The target is a DUF2019 domain-containing protein.

Target sequence: MNPRIKEIWMESLKKIETAYRKFEEAAIKHAEATETGNYTQANKSYQVIAKSARYLKETNSIKQLSKLLDSESVGVRIWAATYLLPIFERNAMQILQSIASGNNIHSLTAKMTIDEWEKGTLIL

Starting minibinder: EEEEEEEEAAANGRRLSWRRILMLSAIIYKALREESGGKNTPESEAKEAKEVEKIIEELKKAFQ

Folding the sequences together gives this model.
Amino acid sequence: MNPRIKEIWMESLKKIETAYRKFEEAAIKHAEATETGNYTQANKSYQVIAKSARYLKETNSIKQLSKLLDSESVGVRIWAATYLLPIFERNAMQILQSIASGNNIHSLTAKMTIDEWEKGTLIL
Amino acid sequence: EEEEEEEEAAANGRRLSWRRILMLSAIIYKALREESGGKNTPESEAKEAKEVEKIIEELKKAFQ
Repeated sequence: MNPRIKEIWMESLKKIETAYRKFEEAAIKHAEATETGNYTQANKSYQVIAKSARYLKETNSIKQLSKLLDSESVGVRIWAATYLLPIFERNAMQILQSIASGNNIHSLTAKMTIDEWEKGTLIL
Repeated sequence: EEEEEEEEAAANGRRLSWRRILMLSAIIYKALREESGGKNTPESEAKEAKEVEKIIEELKKAFQ
């Protein structure tokens, strides 16, 4: 393999891994901010989530979020499932419905996301 | 600077966007948490989340 081509390919993989880690970190922070009502931090975290997901979509890497569907973090499970709805609908919906069956603020987030998806108005 | 809100407003001028709903939920939840004095029991969390849901549903009706 040409050394220059190998270097370009490795840099691309690093950027994808960075976006994946930023997505995960921001999803954790979003859940923490939501639990304390810190809407300014929740909004900032949302922006990082959306940007990271956009990059993963553009690089055909959004399916890597599947590894996050069993995360210990409810925030990570919600956000990963949300962005996986278009390509892994059954698995993503099972995660969201499980969270929605609870009675906390994250359950409401999942319910609202499911509702928007079913109505065809979820803009990702 | 105008962020993703501009995009959503253009797409959903007659209704609350999903992103707006999420942000309003956090704002309302903070207010309810402050009224409870920071008590964080499963019962208070369930009551607060249900009240947020009720308020959001009323707001969605207003934006039909």

All structures and binding outcomes here are computed predictions, not measurements.

The first candidate carries p.Ala26Thr in the binder's second helix, where alanine rests against target Tyr39. The substitution is predicted to be beneficial, and this becomes the working design. Threonine keeps that contact and reaches target Gly37, so a slightly larger side chain probably fills spare room beside this loop.

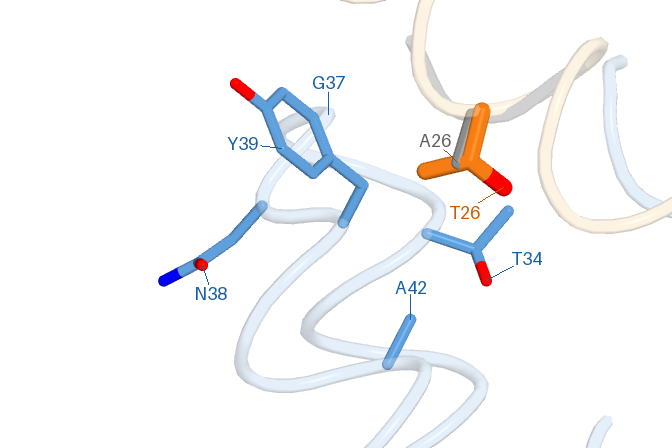
p.Ala26Thr near target Gly37 and Tyr39, with the old side chain gray, the new one orange and target residues blue. The close-ups each come from a single predicted structure, whose polar contacts are dashed; the text counts only contacts that most of the models share.

Next, p.Ile21Val + p.Ala46Lys alters a second-helix contact with target Met112 and a third-helix contact with target Asn103. Predicted affinity falls, and the pair is dropped. Both contacts survive and binder Val52 gains target Ile105, but binder Lys60 loses its salt bridge to target Asp115. That loss may contribute, although Lys60 also escapes the like charge of target Lys119.

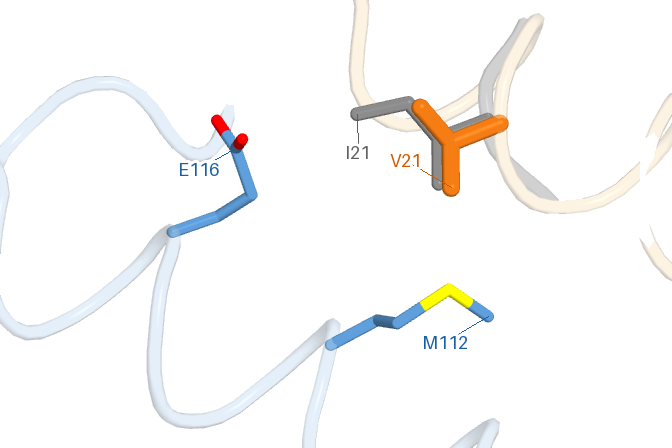
p.Ile21Val beside target Met112 and Glu116.

In p.Ile21Leu + p.Val52Ala, the outgoing residues touch target Met112 and Leu108, respectively. Predicted binding is stronger, and both substitutions join the working design. Leu21 only grazes target Met112 and Glu116, as Ala52 does Leu108. Relief of crowding is possible, but these sparse contacts do not explain the gain.

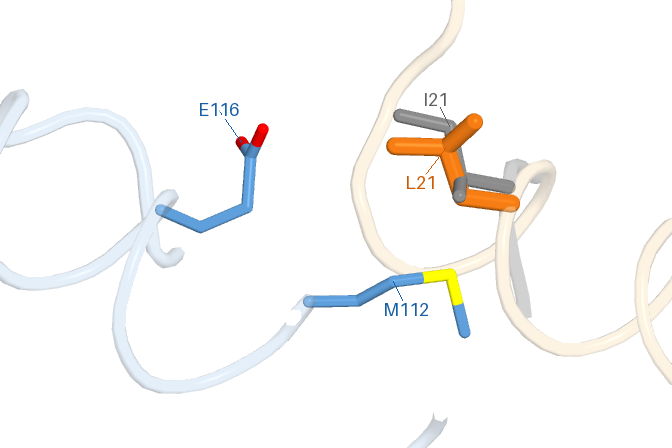
p.Ile21Leu beside target Met112 and Glu116.

The substitution p.Trp18Arg replaces a second-helix tryptophan that nestles among target Trp79, Thr82, Thr113, Glu116, Leu122 and Leu124 and hydrogen-bonds to Thr113. Predicted affinity falls sharply, so tryptophan stays. The candidate cannot be placed reliably on the target. A flexible, charged side chain is probably a poor replacement for a broad ring in this largely nonpolar pocket.

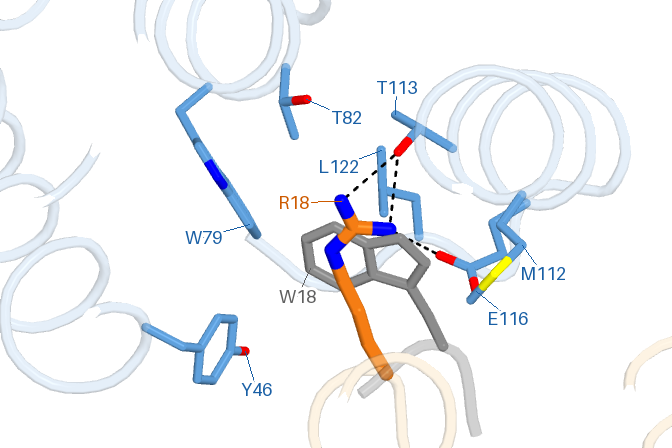
p.Trp18Arg among target Trp79, Thr113, Glu116 and Leu122.

With p.Arg19Glu + p.Leu21Lys, the binder changes an arginine lying against target Tyr46 and the leucine skimming target Met112 and Glu116. This candidate is predicted to bind much more weakly and is discarded. Glu19 still meets Tyr46, and Lys21 forms a salt bridge with Glu116. The bridge may not repay the cost of stripping water from its charges, though either substitution could be responsible.

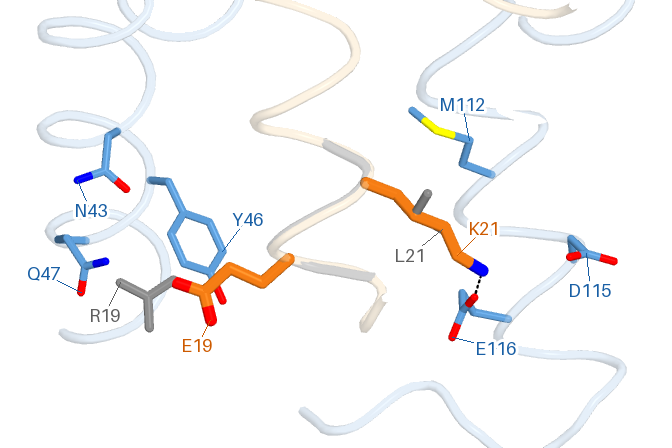
p.Arg19Glu + p.Leu21Lys near target Tyr46, Met112 and Glu116.

Midway along the second helix, p.Ser25Glu replaces a serine touching target Met112. It is predicted to be neutral, and serine remains. Glutamate additionally reaches target Ile105, Leu108 and Thr109, hydrogen-bonding to the threonine's side chain and backbone. The cost of partly burying a charge plausibly cancels these gains.

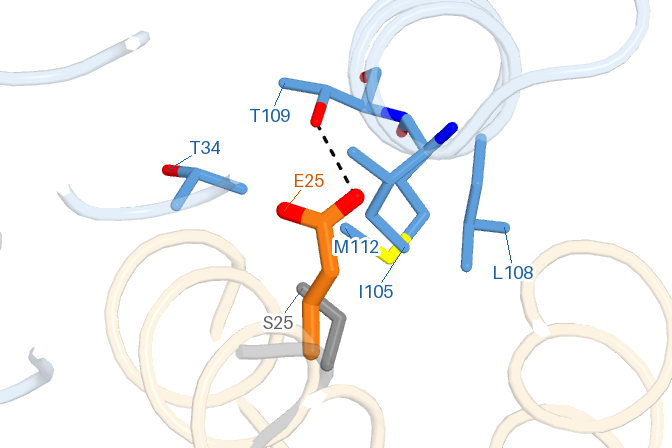
p.Ser25Glu among target Ile105, Leu108, Thr109 and Met112.

The candidate p.Trp18Ile + p.Ile27Leu changes the pocket tryptophan and an isoleucine touching target Tyr39. Predicted binding is far weaker, and neither substitution is kept. Leu27 retains Tyr39, whereas Ile18 touches target Met112, Glu116 and Leu122 but loses the rest of the pocket, including the hydrogen bond. An underfilled pocket is the likely cause, although the two effects are not separated.

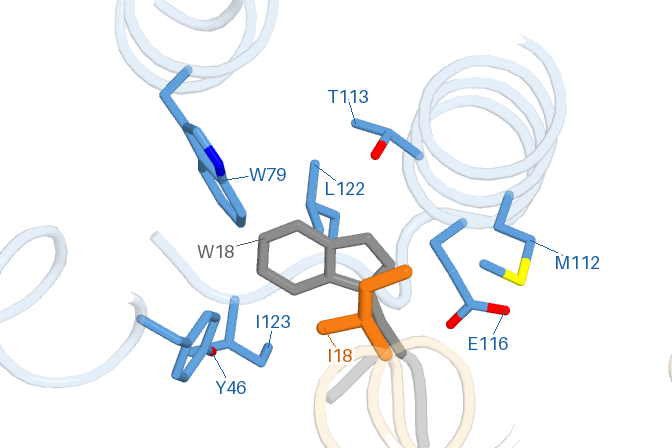
p.Trp18Ile among target Trp79, Met112, Glu116 and Leu122.

Then p.Thr26Tyr revisits the threonine beside target Gly37 and Tyr39. It is predicted to be strongly deleterious, so threonine stays. The ring contacts target His30, Thr34, Tyr39, Ala42 and Ile105 and hydrogen-bonds to Thr109, but binder Leu22 loses target Trp79 and binder Tyr29 loses target Glu35. The site seems to accommodate a small increase in size, while a large one disturbs neighboring packing.

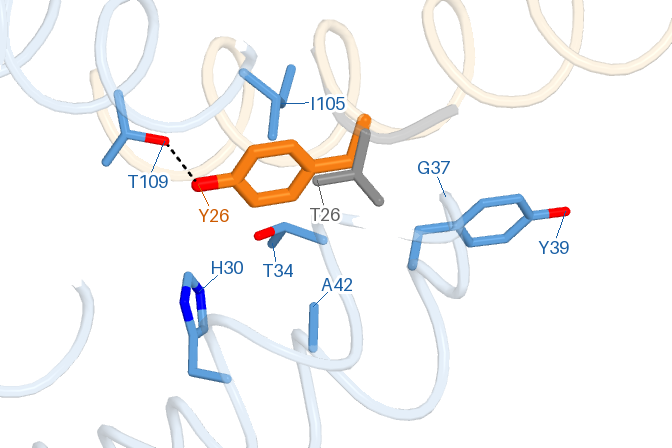
p.Thr26Tyr among target His30, Thr34, Tyr39 and Thr109.

In the third helix, p.Ala46Ile + p.Glu53Lys replaces the alanine at target Asn103 and a glutamate that touches target Leu108 and pairs with target Lys111. Predicted affinity is much lower, and the pair is rejected. No dependable binding arrangement emerges. Turning a salt bridge into a repulsion is a plausible cause, though added bulk at position 46 may also matter.

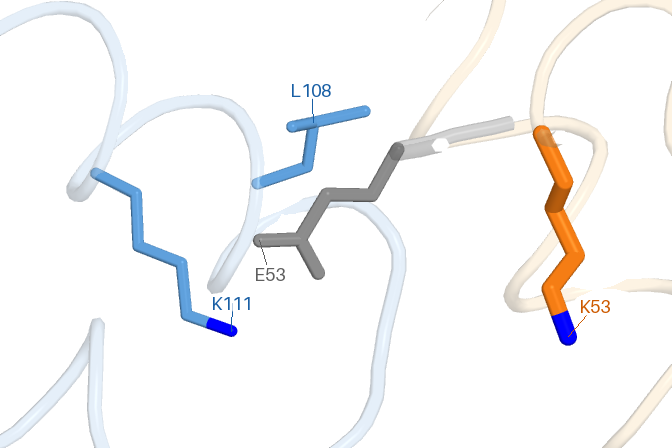
p.Glu53Lys, overlaid on the working design's pose, near target Leu108 and Lys111.

The pair p.Leu21Val + p.Lys30Arg changes the leucine brushing target Met112 and Glu116 and a second-helix lysine against target Gly37. Predicted affinity falls steeply, leaving the working design as it is. Val21 contacts Met112, and Arg30 reaches target Tyr39 as well as Gly37, so the contacts offer no clear explanation. Val21 has now appeared in two unfavorable candidates, but never alone.

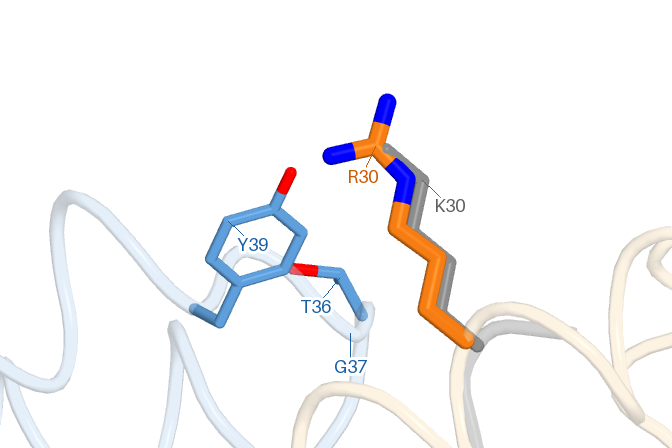
p.Lys30Arg near target Thr36, Gly37 and Tyr39.

In p.Leu22Thr + p.Tyr29Asn, both on the second helix, the leucine meets target Trp79 and the tyrosine lies across target Glu35 and Ile105. The candidate is predicted to bind far more weakly and is set aside. Its placement on the target is uncertain. Both replacements are smaller and polar, so they probably remove useful nonpolar surface.

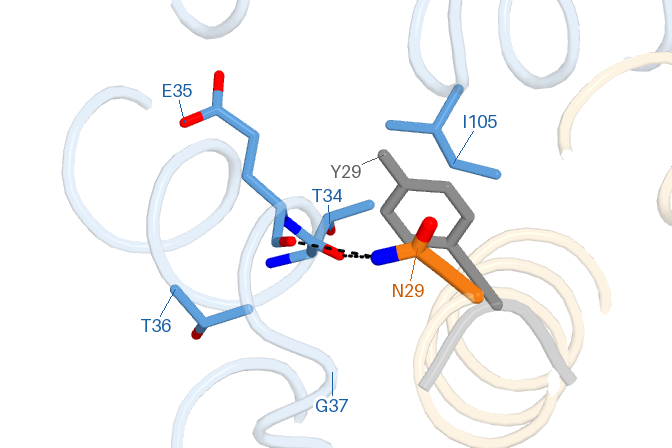
p.Tyr29Asn near target Glu35 and Ile105.

Next comes p.Glu5Val + p.Arg33Ile. The first-helix glutamate has no lasting target contact, and the second-helix arginine only brushes target Glu35. Predicted affinity rises, and the working design takes both. Val5 likewise makes no stable contact, while Ile33 settles against target Thr36. A compact nonpolar side chain may suit that threonine's methyl group, though an indirect contribution from Val5 remains possible.

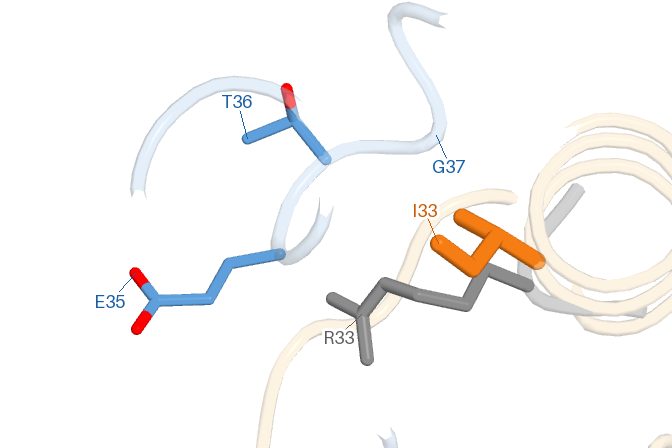
p.Arg33Ile near target Glu35, Thr36 and Gly37.

The candidate p.Leu21Asn + p.Ser25Phe changes two neighbors of target Met112, with the leucine also skimming target Glu116. Predicted binding is much weaker, and both are dropped. The modeled complex is too uncertain to assign new contacts. Asparagine may be too polar beside methionine, or phenylalanine too bulky for the space.

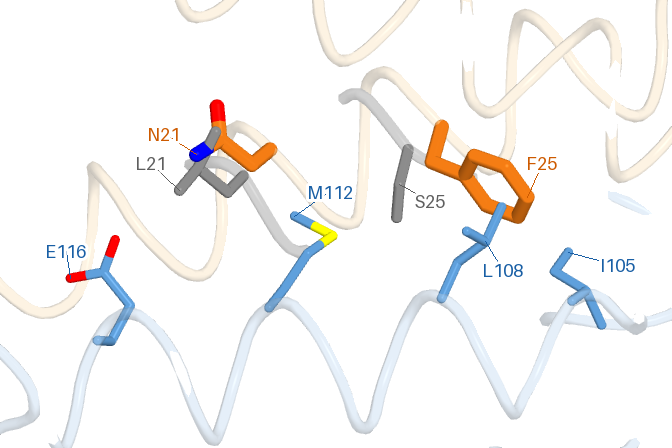
p.Leu21Asn + p.Ser25Phe near target Ile105, Leu108, Met112 and Glu116.

With p.Glu7Ala + p.Ser25Lys, a first-helix glutamate lacking stable target contacts changes alongside the serine at target Met112. The pair is predicted to be deleterious and is not retained. Lys25 touches target Ile105, Leu108 and Met112 and hydrogen-bonds to Thr109. As with glutamate, placing a charge among nonpolar residues may offset the added contacts, although Ala7 could contribute to the loss.

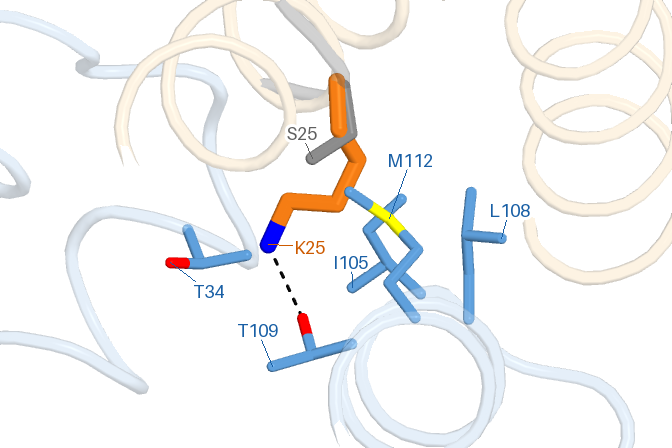
p.Ser25Lys among target Ile105, Leu108, Thr109 and Met112.

In p.Arg15Thr + p.Glu53Gln, the binder's loop arginine forms a salt bridge with target Glu116 and hydrogen-bonds to target Thr121, while the glutamate bridges to target Lys111 and touches Leu108. Predicted affinity is lower, so both original residues stay. Thr15 has no persistent contact, while Gln53 keeps Leu108 and hydrogen-bonds to Lys111. The loss of charge pairing probably explains the decline.

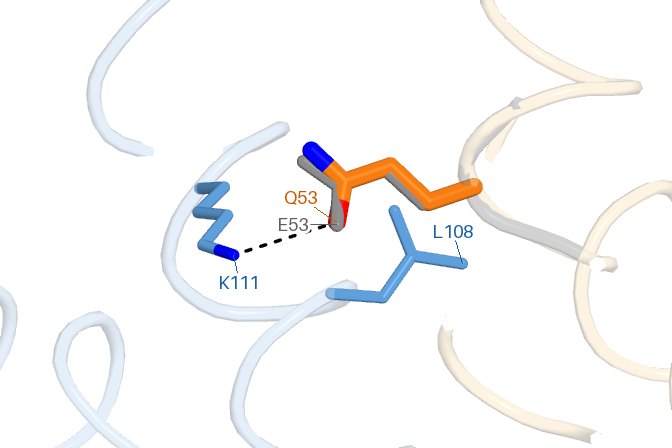
p.Glu53Gln beside target Leu108 and Lys111.

The substitution p.Glu45Asn replaces a third-helix glutamate that scarcely reaches target Asn103. Predicted binding is essentially unchanged, and glutamate remains. Asn45 makes no lasting contact, though binder Ala49 gains target Ile105. This peripheral position appears to contribute little.

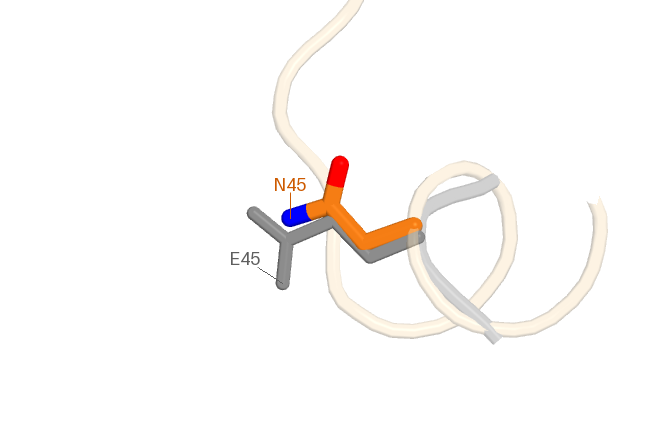
p.Glu45Asn, with no target residue near enough to show.

The pair p.Ile27Glu + p.Tyr29Ile alters the isoleucine on target Tyr39 and the tyrosine spanning target Glu35 and Ile105. It is predicted to be strongly deleterious and is discarded. Glu27 still touches Tyr39, Ile29 keeps Ile105 but trades Glu35 for target Gly37, and binder Ser25 loses target Met112. A charge against an aromatic ring and the loss of the binder's own ring could each be costly.

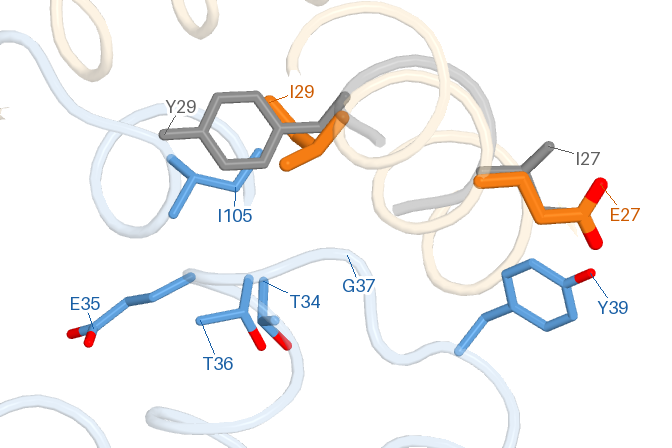
p.Ile27Glu + p.Tyr29Ile near target Glu35, Gly37, Tyr39 and Ile105.

With Val5 and Ile33 now present, p.Ser25Glu again replaces the serine against target Met112. Predicted affinity is about the same, and serine is kept. Glutamate makes the same contacts and hydrogen bonds as before, while binder Leu21 gains Met112 and binder Trp18 loses its packing against target Thr113. Gains and costs again seem to balance.

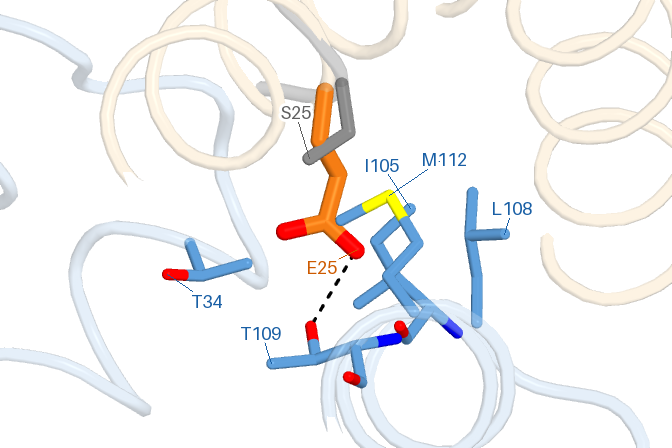
p.Ser25Glu near target Ile105, Leu108, Thr109 and Met112.

The best design overall carries p.Glu5Val + p.Ile21Leu + p.Ala26Thr + p.Arg33Ile + p.Val52Ala and is predicted to bind much more tightly than the starting minibinder, with a confidently modeled interface.

Final sequence: EEEEVEEEAAANGRRLSWRRLLMLSTIIYKALIEESGGKNTPESEAKEAKEAEKIIEELKKAFQ

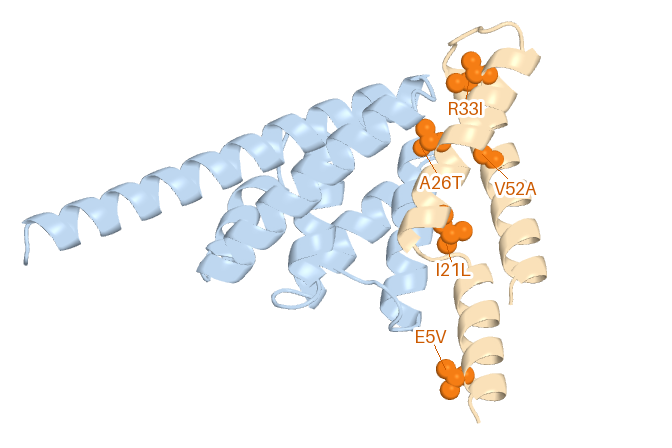
The final complex, with the target pale blue, the binder pale orange and substituted side chains as orange spheres.

The predictions favor a binder whose second helix carries the interface, with Trp18 filling the pocket around target Trp79, Thr113 and Leu122, and a modestly sized threonine at position 26 beside target Gly37 and Tyr39. Evidence from paired substitutions also supports nonpolar or aromatic side chains at binder Leu21, Leu22, Ile27, Tyr29 and Ile33, with a small alanine at 52. Around this core, the favored designs keep complementary charges: binder Arg15, Glu53 and Lys60 pair with target Glu116, Lys111 and Asp115, respectively.

The predictions argue against replacing Trp18 or putting a large ring at binder position 26 and, less directly, against polar residues at 21, 22 and 27 or a positive charge at 53. At position 25, serine suffices: larger side chains can touch more of the target, yet no candidate carrying one has higher predicted affinity.